The nanobody covered a mostly helical surface on a SKP1-like protein from land plants, where exposed aliphatic and aromatic side chains are bordered by polar and charged ones.

Target sequence: MAEQRVKLRSSDDEMFEVDEAVAFESQAVKNMIEDTGKDAVIPLPNVSSKILAKVIEYCKYHVDNQKQGEDKPPASEDEIKAWDADFVKVDQATLFDLILFNIKNDFTPEEEEEVRRENQWAFE

Starting nanobody: EVQLVESGGGQVETGGSLRLSCQASGSIDDFLVMAWFRQRPGKEREFVATIIIADGTPTYGSSVKGRFTISRDNAKSTVYLQMNSLKPEDTAVYYCYAFALLPNSWGQGTQVTVSS

The two are predicted to dock like this:
């Protein structure tokens, strides 16, 4: 059975398939998988496909290069830092959306919507 | 794990100044962005200022632009928020935040009270 993958749906209804191990790095996503079942699509109503793709890219890179066993050489500190620096070369609105996603477990969906309204200057 | 400790809060009159410090328990070179948030009474947390650690580029919320300055001192593992021309509307708990994606870090907050 293909139980290694989970399906995520962004707020704009794009579908993403990710390894279960990568998805389980997010406690919020892990809880949704456990509540919904891993054969179900896991909705993420507060994150667009653009942002979710970047979150998955970051999570997968860092899980693969920091969580892998000792039998595989990890990326060097310099390689990881260079990758991270390039990753944040994005417009300001994208950067703020990444930050908000990372702290979403401190915000309810209602709180996140209010934070967006109060910080609308960042999303122009 | 890196811990963040804010300091420099306090009570000040309208028009006054304060400087907040956020000291990290380890090097800040590993973070992508550090930021100040605040939570005003009856409001949710809002962004105040951010700084990209690699190049020092700051951003500011519209309500604080021109009055607040964010800066960093990597050698001291510290980020600062210089707050000038303070108004009663700036009364809030100010939080330092470090963004490194898995994991992130918050400080515990420092109170700023601006009396009229």

Every structure and outcome here reflects a computational prediction of the interface, and none was measured at the bench. Each round applied one or more swaps to the parent sequence, meaning the best nanobody up to that point. Numbering runs sequentially along each chain, with no antibody scheme, and residues belong to the binder unless marked as the target's.

## Round 1: A100S

Predicted affinity rose with A100S in CDR3, and this became the parent sequence. The backbone hydrogen bond at this position switched from target Y58 to target N102, while neighbouring L101 gained packing against target V55. Since the bond used the main chain, serine probably helped by changing how the loop sat.

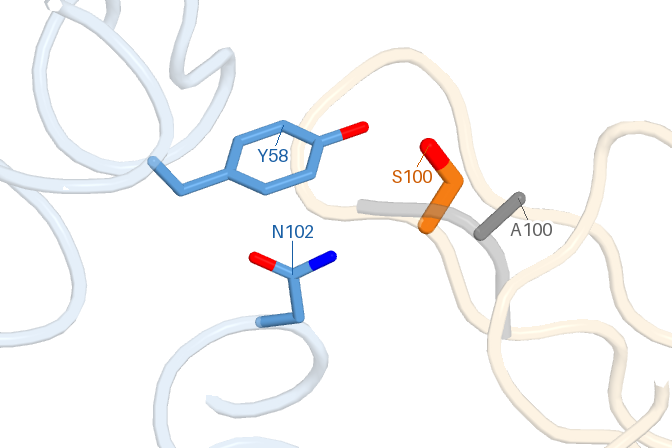
A100S beside target Y58 and N102, with the old side chain in gray, the new one in orange and target residues in blue. Only one of the repeated predictions is pictured each time, with dashes for its possible hydrogen bonds; only those that persist from model to model count as bonds in the text.

## Round 2: D29S/V33A/I52L

D29S/V33A/I52L left predicted affinity about level and was not kept. Position 29 only grazed target K81 with either side chain. Trimming V33 in CDR1 removed its contact with target L95, but L52 in CDR2 reached that leucine while still touching target V88, so one swap may have covered for the other.

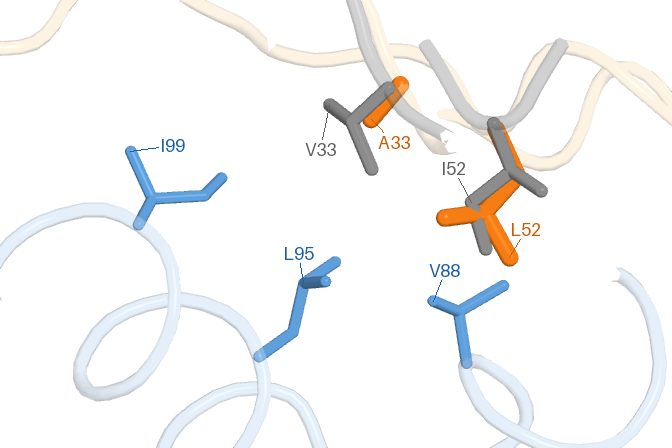
I52L and V33A with target V88, L95 and I99.

## Round 3: L102R

The predicted effect of L102R was neutral, so the parent sequence stood. Leucine at this CDR3 position had rested against target E25 and Y58. Arginine formed a salt bridge with the glutamate but gave up the tyrosine, apparently an even trade.

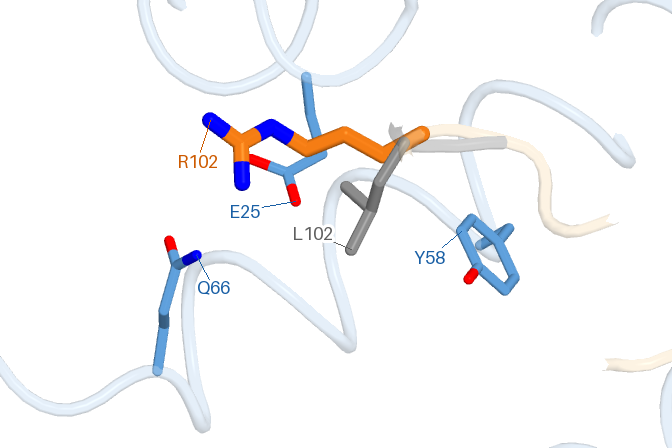
L102R near target E25, Y58 and Q66.

## Round 4: I52T/T59N/L101T

With I52T/T59N/L101T, predicted affinity fell, and the swaps were dropped. L101 had packed against target V55, Y58 and F87, whereas threonine kept only the tyrosine. T52 touched target A85 and V88, and position 59 stayed marginal. The pose also shifted, and framework F47 lost its hold on target I99 and N119. A hydroxyl in the greasy site around position 101 is a plausible cause, though it was not tested alone.

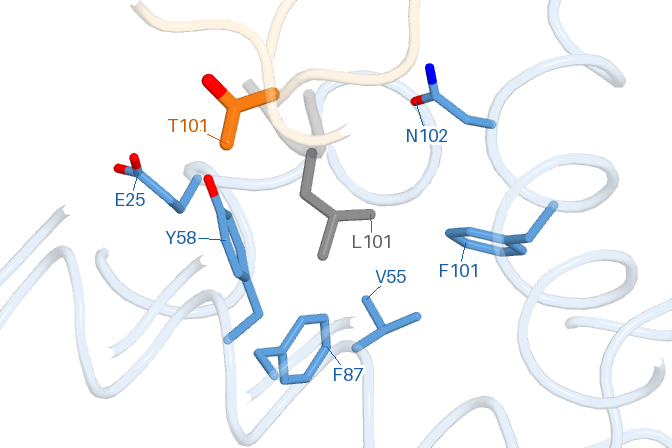
L101T among target V55, Y58, F87 and N102.

## Round 5: L32Y/S100N/L101Y

L32Y/S100N/L101Y had a negative predicted effect and was discarded. Y32 added hydrogen bonds to target Y58 and D84, and the backbone bond to target N102 moved from position 100 to 101. Y101 reached target L98 but lost target F87. The added bulk may have displaced CDR3, but no single swap can be blamed.

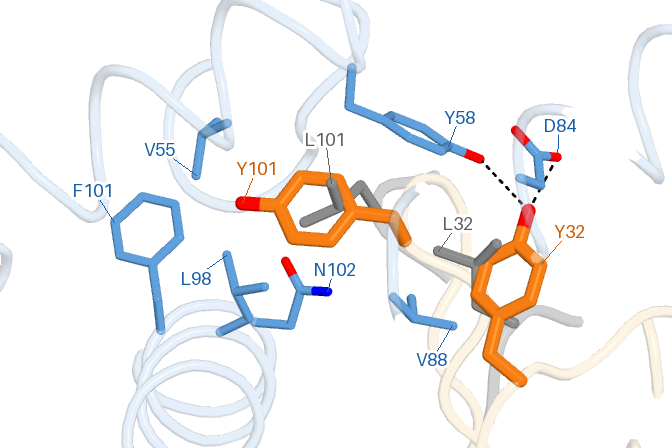
L101Y and L32Y with target V55, Y58, D84, V88 and L98.

## Round 6: T50N

Predicted affinity fell with T50N in CDR2, so threonine stayed. It had packed against target F96, while asparagine merely brushed target I99, and F47 lost packing with target I99 and N119. An amide probably suited this hydrophobic patch less well than threonine, which offers a methyl group.

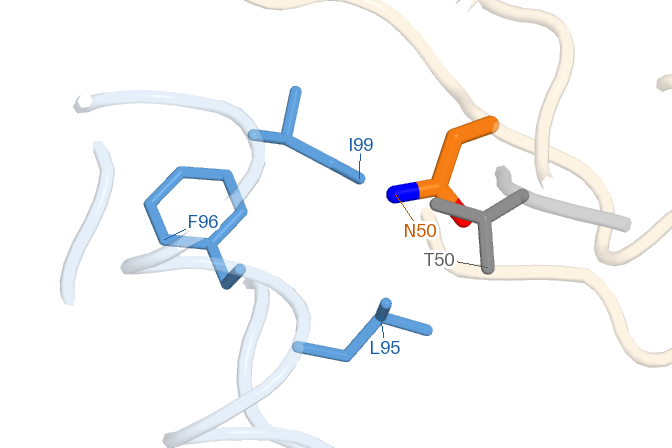
T50N facing target L95, F96 and I99.

## Round 7: I52E

I52E made no real difference to predicted affinity and was not adopted. Glutamate preserved isoleucine's contact with target V88 and added a salt bridge to target K89. The cost of stripping water from the charges may have cancelled the benefit of pairing them.

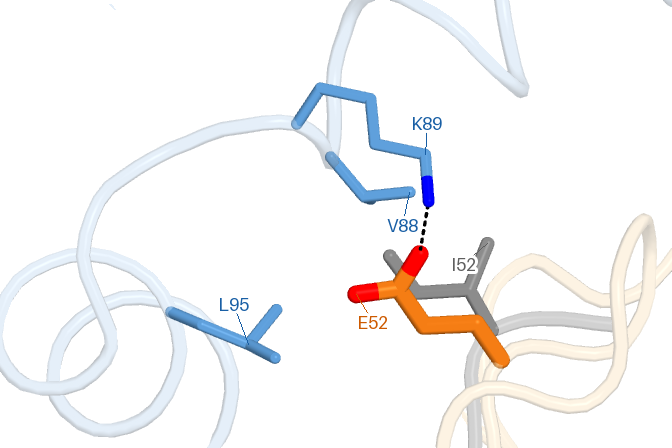
I52E alongside target V88, K89 and L95.

## Round 8: L32W/S100F/L101V

The predicted effect of L32W/S100F/L101V was negative, and the parent sequence was retained. In the parent, L32 lay against target D84 and V88, S100 bonded to target N102, and L101 met target V55, Y58 and F87. The variant could not be placed reliably on the target, so there are no new contacts to explain the result.

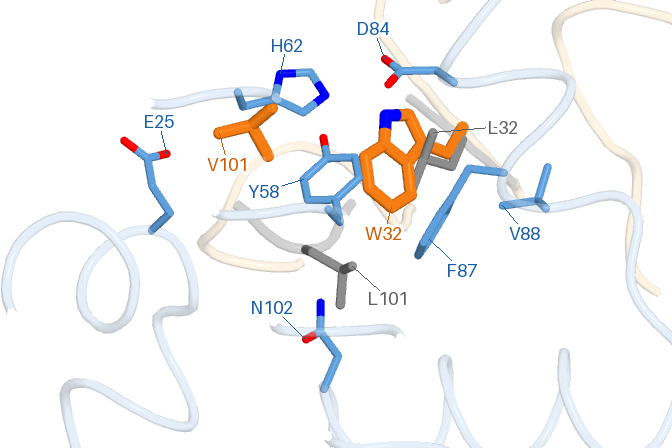
L101V and L32W overlaid on the parent's pose, near target Y58, D84, F87 and V88.

## Round 9: L32Q/L102R/P103R

L32Q/L102R/P103R had a positive predicted effect, and all three swaps entered the parent sequence. Q32 kept leucine's packing against target D84 and V88 and added a hydrogen bond to that aspartate's backbone. R102 lay along target Y58 and H62, where leucine had touched target E25 and Y58. R103 only skimmed target N102, and proline had made no lasting contact. Glutamine's mix of packing and hydrogen bonding is an appealing explanation, since L102R alone had been neutral, but the gain belongs to the combination.

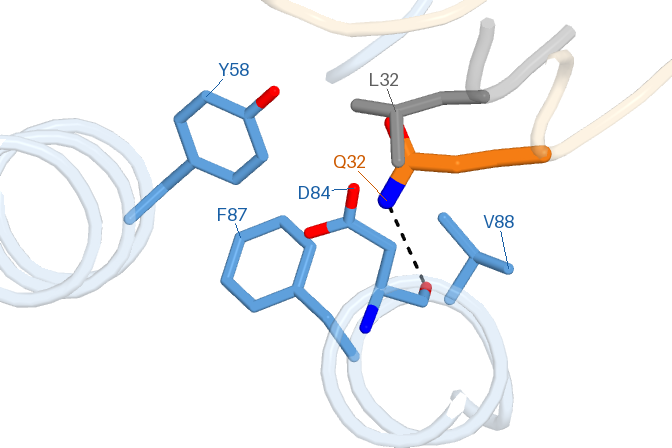
L32Q with target Y58, D84, F87 and V88.

## Round 10: R103Y

Predicted affinity held steady with R103Y, and arginine remained. Both side chains made only glancing contact with target N102, which suggests that this CDR3 position contributed little directly.

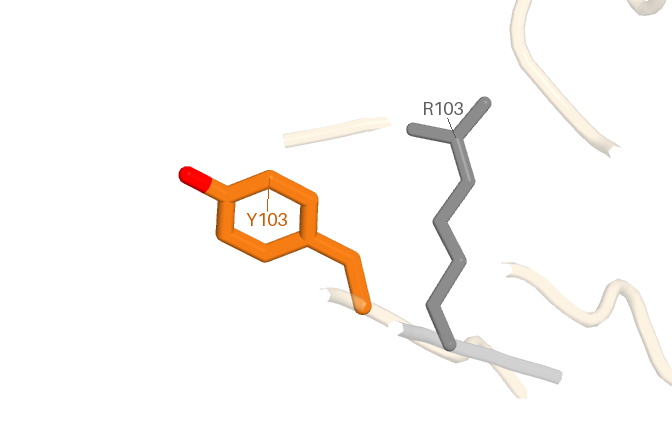
R103Y, with no target residue near enough to be drawn.

## Round 11: L101V

With L101V alone, predicted affinity rose, giving a new parent sequence. Leucine had been touching target Y58 and F87. Valine kept both, picked up target V55 and formed a backbone hydrogen bond to target N102. R102 also gained a main-chain bond with target Q27, and D29 a salt bridge with target K81. The shorter hydrophobic side chain probably let the loop settle closer. The same swap had been part of round 8, so a losing combination can hide a useful change.

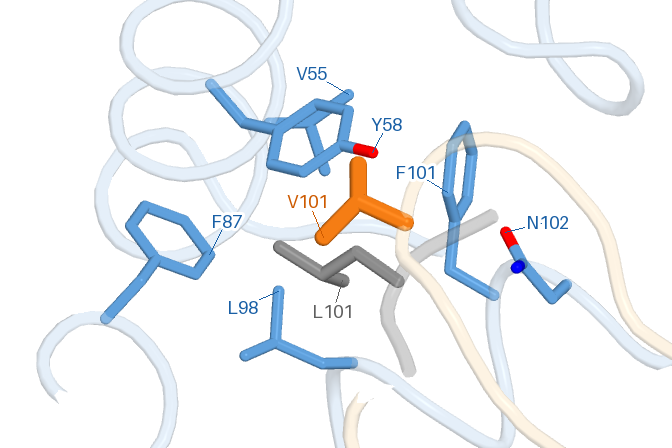
L101V among target V55, Y58, F87, L98 and N102.

## Round 12: V101F/R102K/R103I

Predicted affinity fell sharply with V101F/R102K/R103I, which was rejected. F101 touched the same hydrophobic residues as valine but lost the backbone bond to target N102. R102 had made a salt bridge with target E25 and hydrogen bonds with target Q27, Y58 and H62, and lysine kept none of these. I103 had no stable contact. Positive charge at 102 was apparently not enough, at least beside a bulky residue at 101.

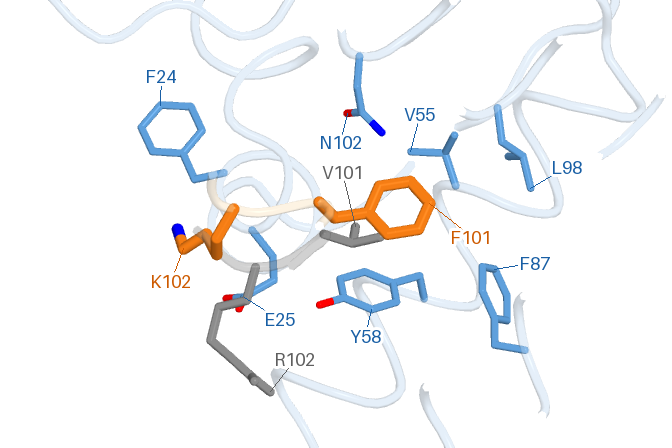
V101F and R102K with target E25, V55, Y58, F87 and N102.

## Round 13: A54V/Y97F/V101I

A54V/Y97F/V101I was negative in its predicted effect and was set aside. V54 still touched target A85, and F97 still covered target I99 and I103. I101 extended to target L98 but lost the backbone bond to target N102, while R102 came away from target Y58. Those changes cast suspicion on position 101 without isolating it.

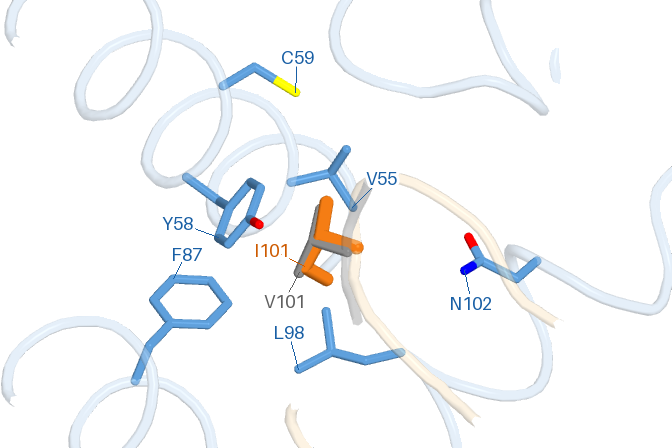
V101I from the triple swap, with target V55, Y58, F87, L98 and N102.

## Round 14: V101I

On its own, V101I also made predicted affinity fall, so valine stayed. Isoleucine again reached target L98, this time keeping the backbone bond. Yet R102 once more lost its hydrogen bond and packing with target Y58, and D29 its salt bridge. One extra carbon seems to have been enough to disturb the neighbouring arginine.

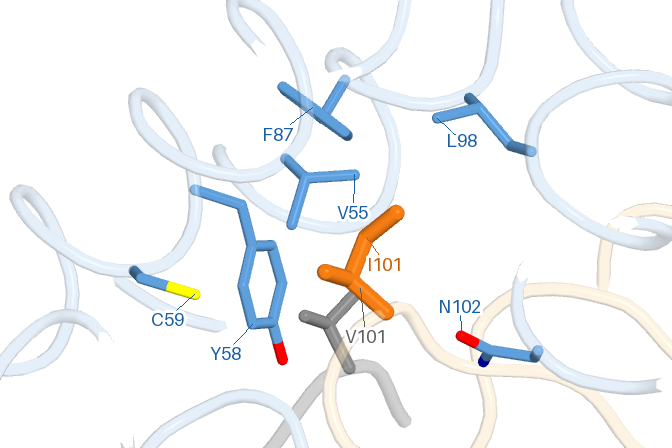
V101I alone, with target V55, Y58, F87, L98 and N102.

## Round 15: R102L

The reversion R102L had a strongly negative predicted effect and was not kept. Leucine packed against target E25 and Y58 and held the main-chain bond with target Q27. It could not replace arginine's salt bridge to target E25 or its hydrogen bonds to target Y58 and H62. These two residues had been interchangeable in round 3, so the intervening swaps, perhaps L101V especially, probably positioned arginine to make fuller use of its guanidinium group.

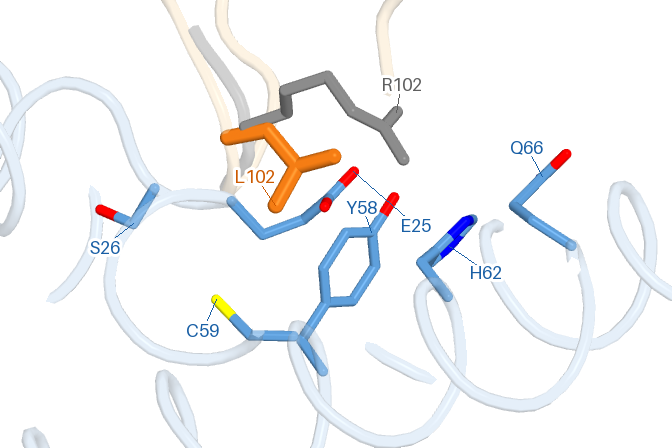
R102L near target E25, Y58 and H62.

## Round 16: S100N

Predicted affinity fell with S100N, and serine was retained. The backbone bond to target N102 survived, and elsewhere some contacts appeared while D55 lost a salt bridge with target K89. The contacts do not clearly explain this result.

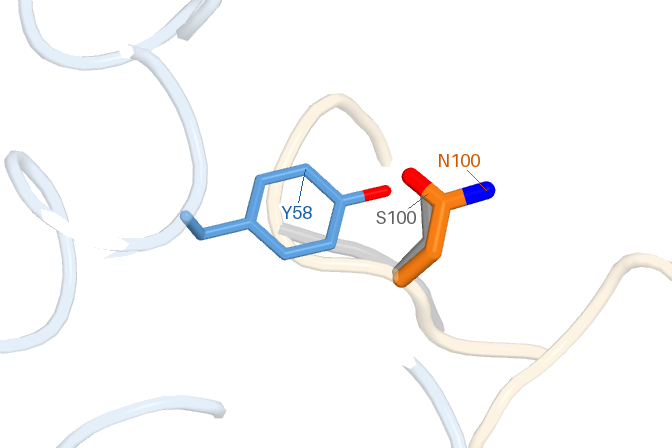
S100N beside target Y58.

## Round 17: Q32H

For Q32H the predicted effect was negative, leaving the parent sequence unchanged. Histidine kept the packing against target D84 and V88 and added target Y58, but lacked glutamine's bond to the target backbone. R102 also stopped packing against target Y58. The rigid ring may have been less able than a flexible amide to reach its hydrogen-bonding partner.

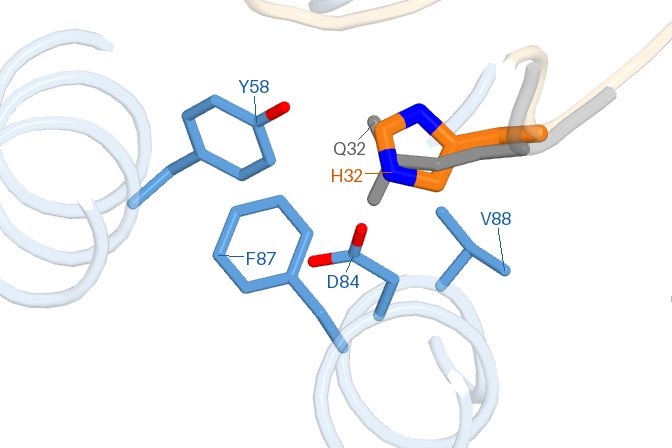
Q32H with target Y58, D84, F87 and V88.

## Round 18: Y97N

Y97N brought a fall in predicted affinity and was dropped. Tyrosine at the base of CDR3 had lain across target I99 and I103, whereas asparagine hardly reached the former. A short polar side chain was probably poor cover for these isoleucines.

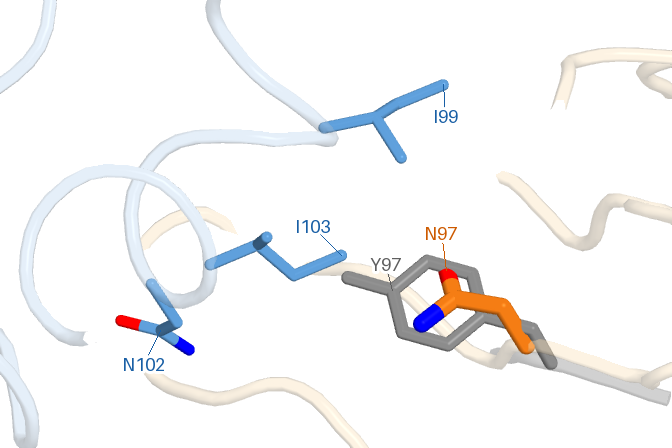
Y97N facing target I99, N102 and I103.

## Round 19: V33A

Predicted affinity was essentially unchanged by V33A, so the parent sequence kept valine. Alanine lost contact with target V88 and L95, but I52 took up the latter, echoing round 2. The D29 and D55 salt bridges also disappeared, which suggests that neither was essential.

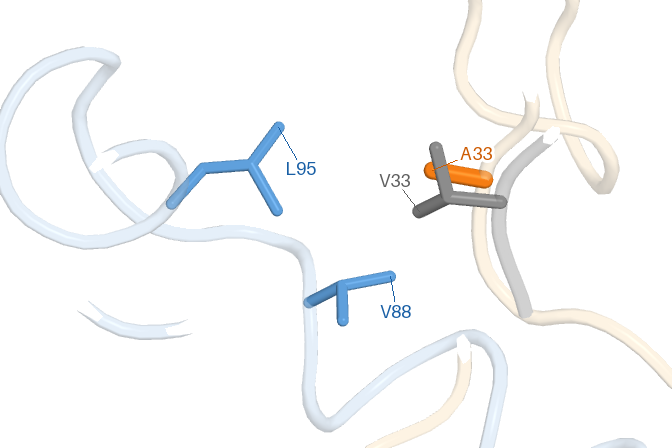
V33A near target V88 and L95.

## The final design

The best design came from round 11 and carried L32Q/A100S/L101V/L102R/P103R. Its predicted affinity was far above that of the starting nanobody, and its interface was modelled with confidence.

Final sequence: EVQLVESGGGQVETGGSLRLSCQASGSIDDFQVMAWFRQRPGKEREFVATIIIADGTPTYGSSVKGRFTISRDNAKSTVYLQMNSLKPEDTAVYYCYAFSVRRNSWGQGTQVTVSS

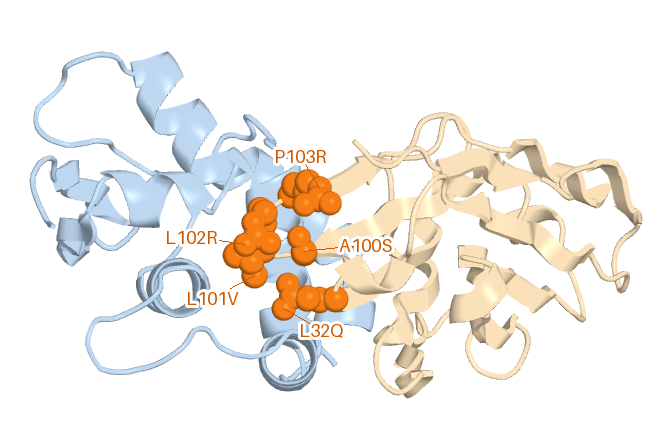
The final complex, with the target in pale blue, the binder in pale orange and side chains that differ from the start as orange spheres.

The predictions favored a closely fitted CDR3: serine at 100, a compact hydrophobic valine at 101 against target V55, Y58 and F87, and backbone bonds from both to target N102. In that setting they strongly preferred arginine at 102 to engage target E25, Y58 and H62. They also favored glutamine at 32 to reach the backbone of target D84, an aromatic ring at 97 over target I99 and I103, and threonine over asparagine at 50. F47, F99 and W106 covered more hydrophobic surface but were never varied, while positions 33, 52 and 103 tolerated change.

By the same predictions, the things to avoid were a larger or polar residue at 101, leucine at 102 once the loop was fitted, histidine at 32, and asparagine at 50, 97 or 100.